Side chain choices in a minibinder against a Bacteroidales AhpC/TSA domain protein

The starting design is an 82-residue minibinder that lays its first strand alongside a strand of the target, while its N-terminal loop and first helix rest against a target helix and a nearby loop. The target is an alkyl hydroperoxide reductase subunit C/thiol specific antioxidant domain-containing protein from Bacteroidales, and the sequence here may be just one domain of it. All structures are computed, so every effect on binding is a prediction, not a measurement.

Target: MSIKIGKYILTIFCFCLLSCKAAHRRKYITEHTCQMLGQTIVIPDNLCTTYNGIDTVLIPSPQKTNKSQIIVYVSTQECTLCKVSRLAAYKNIINFTQAQKGCHFKFIIDLPDEMEIETYYGLEKNPIDFPVYLDKKHSFVNLNKHIDFSDPFFNVFLLDENNQIQLIGDPVNNTELWNLYRLAIEQTATR

Starting design: MRRYVILDLADVLAELYPGWEAERIRRLSPVTFLFTFRRADGEQALLKGRVERLPGGRIRVVPVPLDEDNENFPVRQARLVA

Computed backbone of the complex, before any changes:
């Protein structure tokens, strides 16, 4: 048997293994997405907000509940400082929601005490000039136990005016998904 | 040894000013903060303070003068949030 034939067989085998892992991941995402769509999210009403880690509001203002919302949730199982350092990637999305009267953007960090100082300084070093919600009591997960937030793919989503999940996935660097987000937001705004 | 935590500071201030609730904390420097307090009737008050750590993990807030030329936080803006 030729050495060249053995190289092709090994290359094809490795490619097949990578393809099977990718197919399994896509199947899992599809199935979990189908389970999440239409489910209701409860957003805690007692979260602190901070502006760039410098200006922190301890008592939340009354808020309207009849608008679409883009939620970016950072769980304790993610690298919080990694996510904070990349907040600028959301700036175009934030700007879109500020221009749309029917949509809010919310960045929510599940923030344990041991991460607090580093997170405030990370926000100061990476300013987005936009409020960030701080969940100091693990309230988001505890109010939404019907949702598994351990996989970061499912921690970015669009809510309709009734807090029901319409879309799942991070639209940053995904033009097709972002187009779906915009269309859904615009449809809700015309209702 | 103890790290500064914004919620600890809010709790200390609630003990010092009964009937007032800490609404907003702004860090002006590593040790100087601007606090906004709210009372149940909606009245607001400002305190600019230097935070000092004491033995036993206690925190002392030393009031410092507001600079009227540089401290324009109008009460009207706070009213509009309600």

Binder E23, I25 and R27 make backbone hydrogen bonds with target L58, T56 and I54, respectively. Salt bridges join binder R24 to target D55 and binder R27 to target E124. Near the binder's N-terminus, R3, V5, I6 and L7 lie against target I117, E116, Y120 and K136. Each variant is built on the best design so far, the incumbent, and compared with it.

R27E, in the binder's first strand, is predicted to bind far worse. The arginine lies against target Y121 and pairs with E124, whereas the glutamate variant cannot be placed reliably on the target. Putting a negative charge beside E124 probably turns attraction into repulsion.

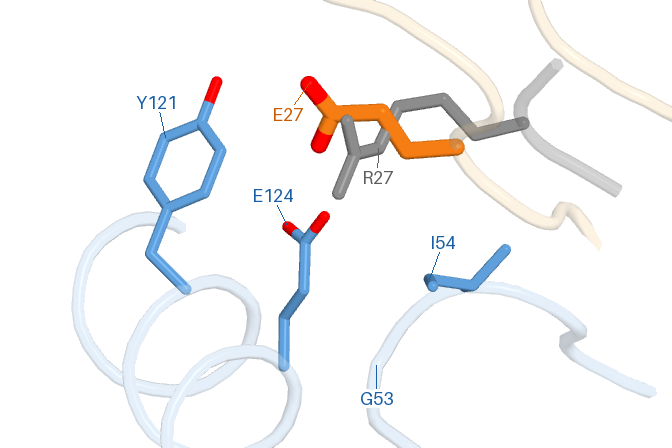
R27E overlaid on the incumbent's pose, with the old side chain in gray, the new one in orange and target G53, I54, Y121 and E124 in blue. Each close-up shows one of several predicted models, with close polar atoms joined by dashes; the text counts only contacts that most of the models share.

With R24P, the modelled interaction gets much weaker. R24 forms the salt bridge to target D55, and no convincing bound arrangement emerges with proline. Besides removing the charge, proline restricts the backbone, which could distort the strand between two residues that hydrogen bond to the target.

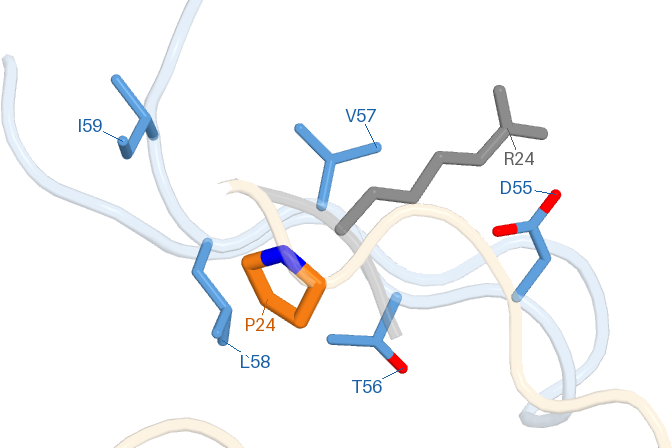
R24P on the incumbent's pose, beside the target stretch from D55 to I59.

Combining Y4V, V5Y and A22Y is expected to reduce affinity. In the incumbent's N-terminal loop, Y4 grazes target I117 and V5 rests on E116, while A22 in the first strand just reaches target L58 and I59. The variant's placement is uncertain, and the loss cannot be assigned to any one mutation.

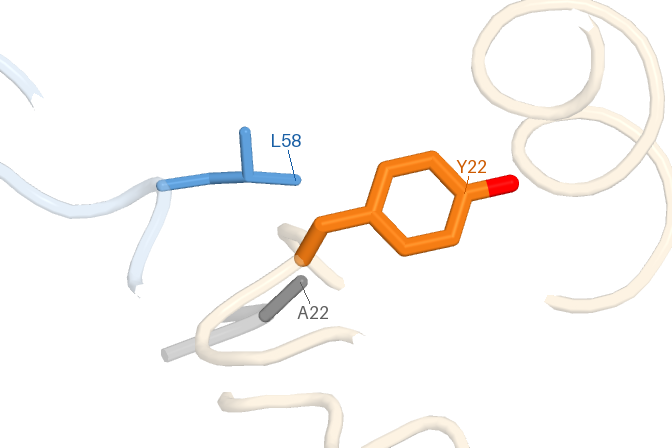
A22Y with target L58.

For L7Y, R24Y and R27F together, the predicted effect is strongly negative. Aromatic rings replace the leucine against target K136 and the arginines paired with target D55 and E124, and no dependable pose results. Losing both positive charges opposite acidic residues is a plausible cause, though the added bulk may also matter.

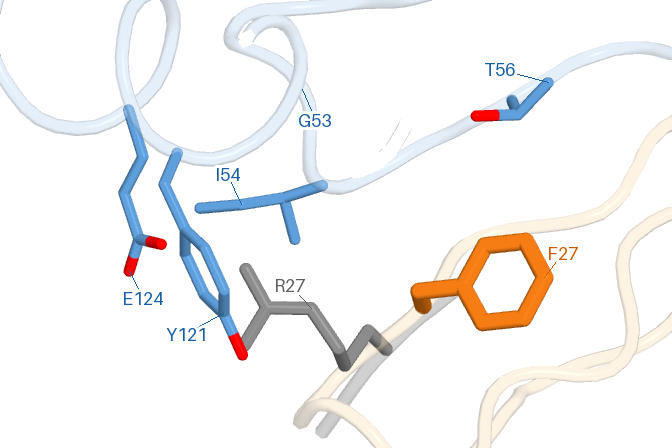
R27F superimposed on the incumbent's pose, near target I54, T56, Y121 and E124.

E23N, R24K and R26V, all in the first strand, are predicted to destabilize the complex severely. The original residues contact target L58, I59 and D55, but the variant has no well-defined binding mode. Keeping a positive charge at binder position 24 is not enough in this combination, although that says little about lysine alone.

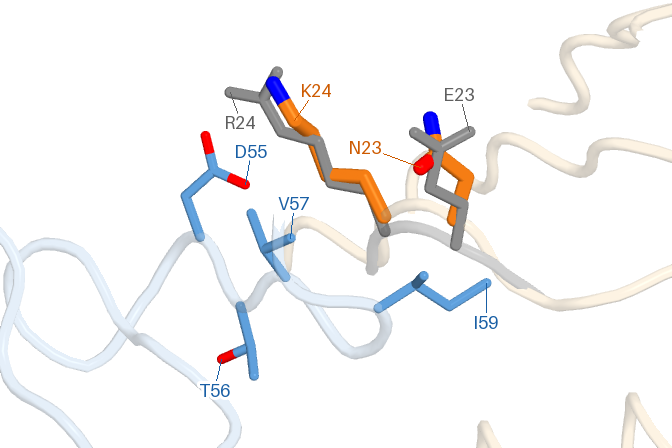
E23N and R24K on the incumbent's pose, with target D55, T56, V57 and I59.

A variant carrying R2P, L16Q and E23I is predicted to bind far better, and it becomes the incumbent. Like the glutamate before it, I23 hydrogen bonds through its backbone to target L58 and lies against I59, while binder E21 loses its contact with I59. Position 2 in the loop and position 16 in the first helix make no consistent target contact before or after. Isoleucine favors strands and should be a better neighbor for nonpolar I59 than a carboxylate is, but this comparison does not separate the three mutations.

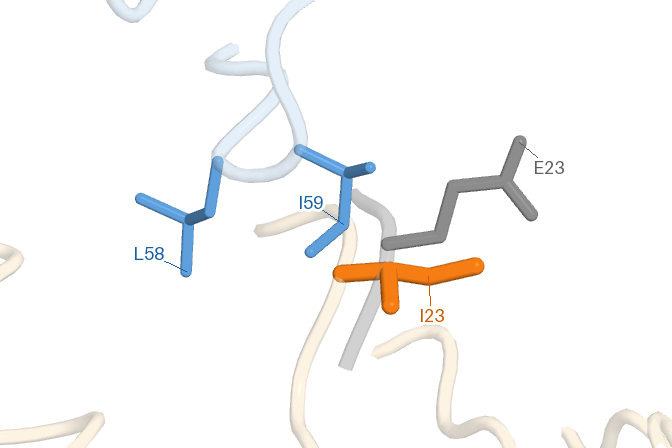
E23I beside target L58 and I59.

A10Y, in the first helix, is expected to reduce affinity sharply. The alanine only brushes target L58, and with tyrosine the model cannot settle on a complex. There may simply be too little room here for a large ring.

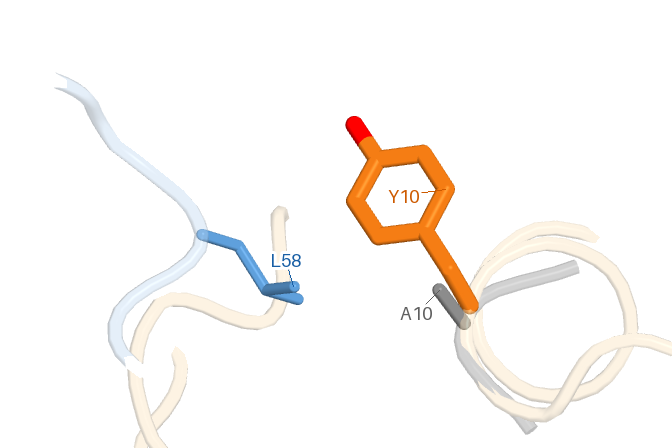
A10Y laid onto the incumbent's pose, next to target L58.

L7F, in the same helix, makes the modelled interaction much stronger and is carried forward. In the incumbent, leucine makes only glancing contact with target D113, E116 and K136. Phenylalanine sits against target C48, L58 and K136, and neighboring binder I6 gains a backbone hydrogen bond to target E116. The ring appears to reach a nonpolar patch formed by the cysteine, the leucine and the hydrocarbon part of the lysine, which the smaller side chain covers poorly.

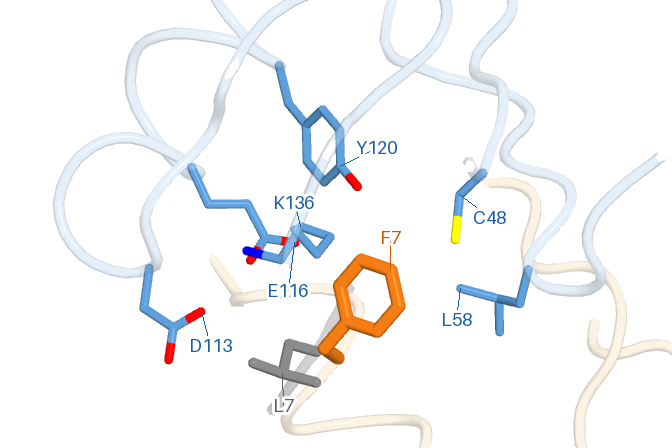
L7F among target C48, L58, D113, E116, Y120 and K136.

The predicted effect of P2V, F7N and R27W is negative and large. N7 hydrogen bonds to target D113 but gives up the phenylalanine's packing. W27 keeps the backbone bond to target I54 and leans on that residue, losing Y121 and the E124 salt bridge, while V2 loses proline's faint contact with target Y121. Uncovering the nonpolar patch probably contributes, given the L7F result, but its share is unknown.

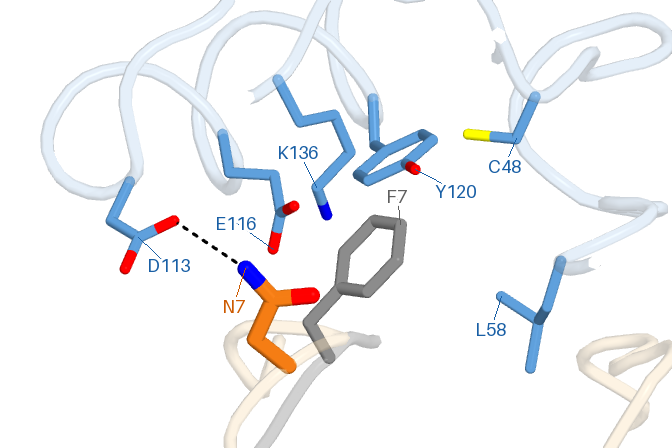
F7N with target C48, L58, D113, E116, Y120 and K136.

I6A, in the first helix, is predicted to bind worse. Alanine still touches target T56 and Y120, but the backbone hydrogen bond to E116 disappears. Binder V5 and F7 pick up contacts with target Y120, V5 leaves target E116, and binder D8 comes close to that like-charged glutamate. The isoleucine's bulk seems to help seat this whole segment.

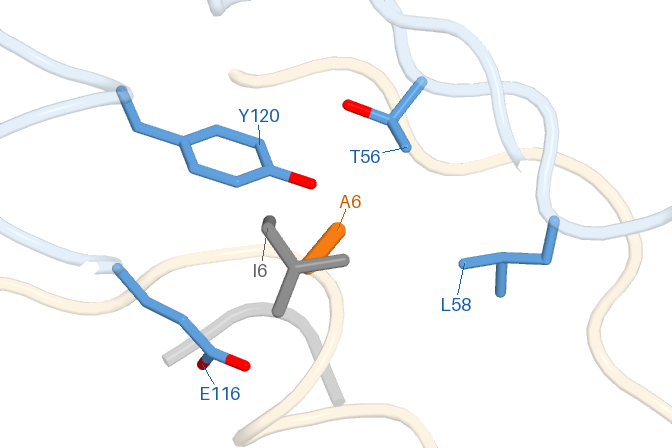
I6A near target T56, L58, E116 and Y120.

R24M is predicted to destabilize the complex substantially. The incumbent's arginine pairs with target D55 and lies along V57, whereas methionine only skims T56 and V57, and the binder shifts position. Methionine is long and well suited to a strand, so this points to the salt bridge more directly than the proline variant does.

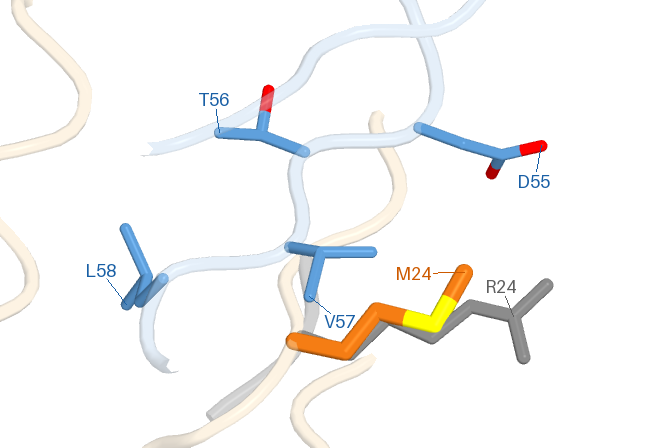
R24M opposite target D55, T56, V57 and L58.

R27N leaves predicted binding essentially unchanged, and the incumbent stays. Asparagine preserves the backbone bond to target I54 and rests against that residue, in place of arginine's contacts with Y121 and E124. This salt bridge therefore looks replaceable, which suggests that R27E suffers from the added negative charge more than from the missing arginine.

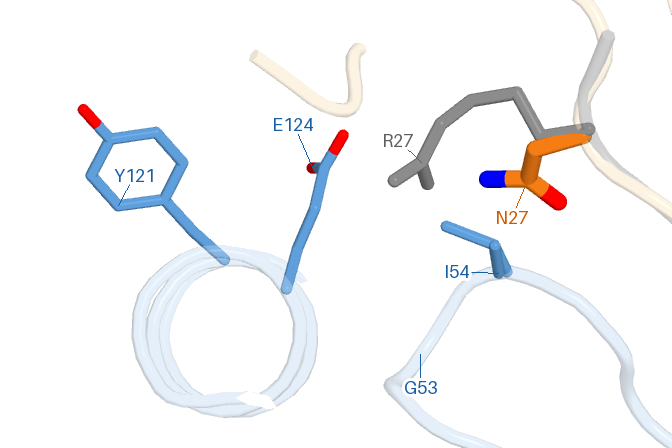
R27N with target G53, I54, Y121 and E124.

With A22D, the binder is predicted to bind much worse. Alanine has only a marginal contact with target L58, and the aspartate variant yields no trustworthy pose. Aspartate is a poor strand former and is costly to place near nonpolar groups, and either property could be responsible.

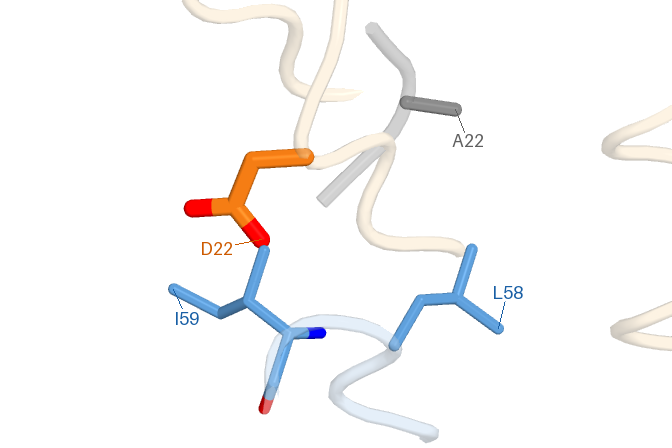
A22D overlaid on the incumbent's pose, by target L58 and I59.

A22Y, this time alone, has a strongly negative predicted effect. Tyrosine grazes target L58 just as alanine does, so the contacts do not explain the loss. Taken with A22D, it suggests that this position prefers a small, neutral side chain.

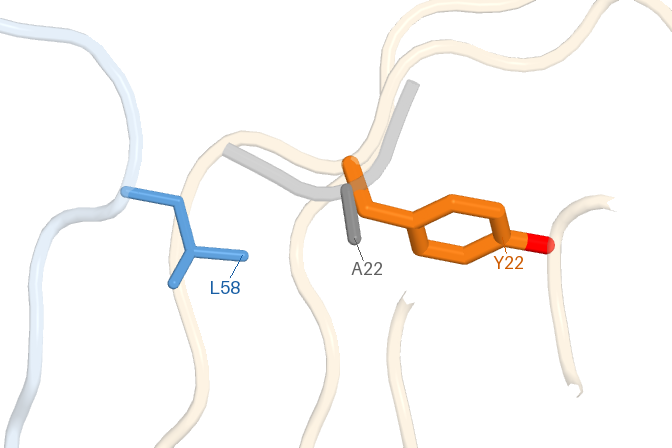
A22Y alongside target L58.

When R3E, E21D and R26G are combined, the modelled interaction gets far weaker. In the incumbent, R3 lies against target I117 and Y121, R26 rests on target D55, and E21 has no regular partner. The variant cannot be positioned with confidence. It makes the binder more negative opposite an acidic surface and puts flexible glycine in the pairing strand, and both could contribute.

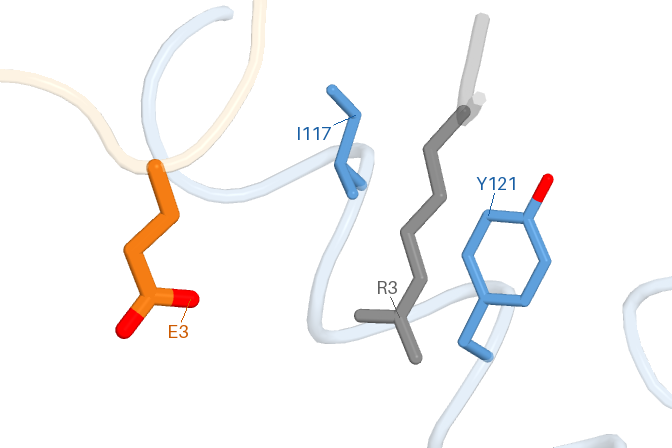
R3E on the incumbent's pose, with target I117 and Y121.

F37L, in the binder's second strand, is expected to enhance affinity and joins the incumbent. Neither residue makes a lasting contact with the target, so direct contacts offer no explanation. A change in the binder's own packing is one possibility.

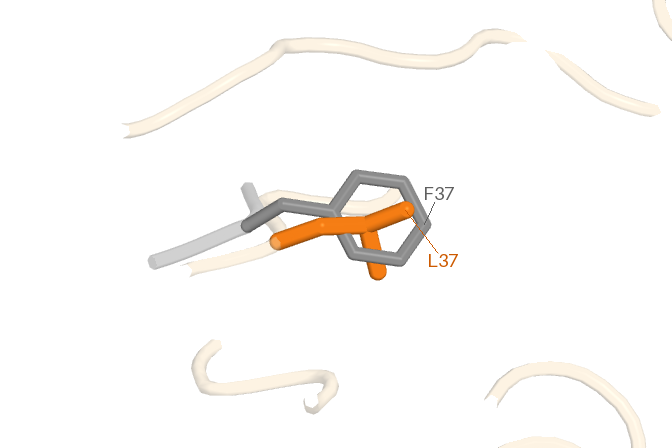
F37L, with no target residue close enough to be drawn.

P2R, which restores the starting residue, is predicted to bind worse. In the current incumbent, P2 sits against target Y121, and arginine does not keep that contact. Binder M1 also leaves Y121 and V5 leaves target D113, although binder R3 gains target I117 and Y121 and binder R27 gains Y121. Proline may help by stiffening the loop and offering its ring to the tyrosine.

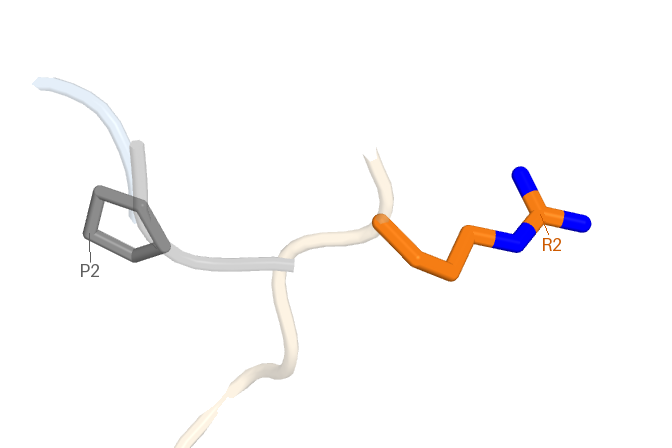
P2R with the incumbent laid onto the variant's pose and no target residue near enough to show.

Together, Y4L, R27N and R38W are expected to reduce affinity greatly. Binder position 4 loses light contacts with target E116 and I117, and position 38 no longer brushes target I59. N27 keeps its backbone bond to target I54 and rests on it, but lacks arginine's hydrogen bond to the G53 backbone and salt bridge to E124. Binder M1 and P2 leave target Y121 and V5 leaves target D113, while F7 gains target E116. R27N alone is neutral in an earlier incumbent, so the other mutations or the changed context may be responsible.

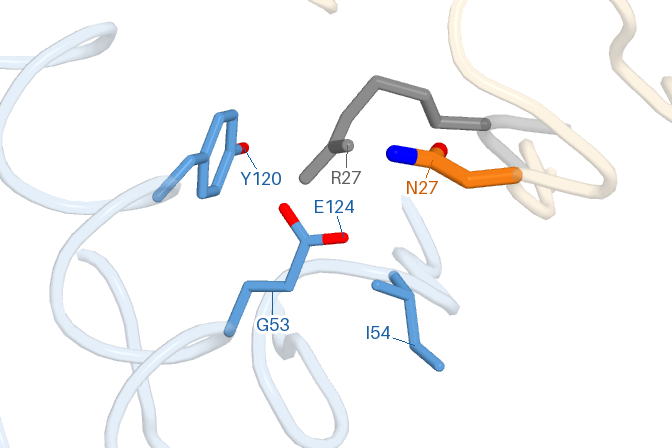
R27N near target G53, I54, Y120 and E124.

The best design overall carries R2P, L7F, L16Q, E23I and F37L. It is predicted to bind far better than the start, and its interface is modelled with confidence.

Final design: MPRYVIFDLADVLAEQYPGWEAIRIRRLSPVTFLFTLRRADGEQALLKGRVERLPGGRIRVVPVPLDEDNENFPVRQARLVA

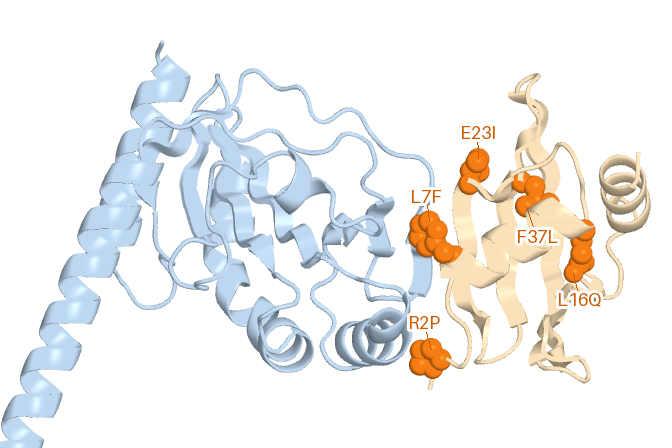
The whole final complex, with the target in pale blue, the binder in pale orange and side chains that differ from the start as orange spheres.

Against this target, the predictions favor a binder strand whose positions 23, 25 and 27 pair through the backbone with target L58, T56 and I54. Isoleucines at 23 and 25 lie against target I59 and L58 in the best design, and arginine is preferred at 24, opposite target D55. Binder position 27 accepts arginine or asparagine. Beside the strand, the models favor phenylalanine at 7 to cover target C48, L58 and K136, a bulky nonpolar residue such as isoleucine at 6 against target T56 and Y120, and proline at 2 against target Y121. Leucine is preferred to phenylalanine at 37, outside the direct interface. The predictions argue against negative charge facing target E124, proline or methionine at binder position 24, a large ring in place of the alanine at 10 or 22, and aspartate at 22.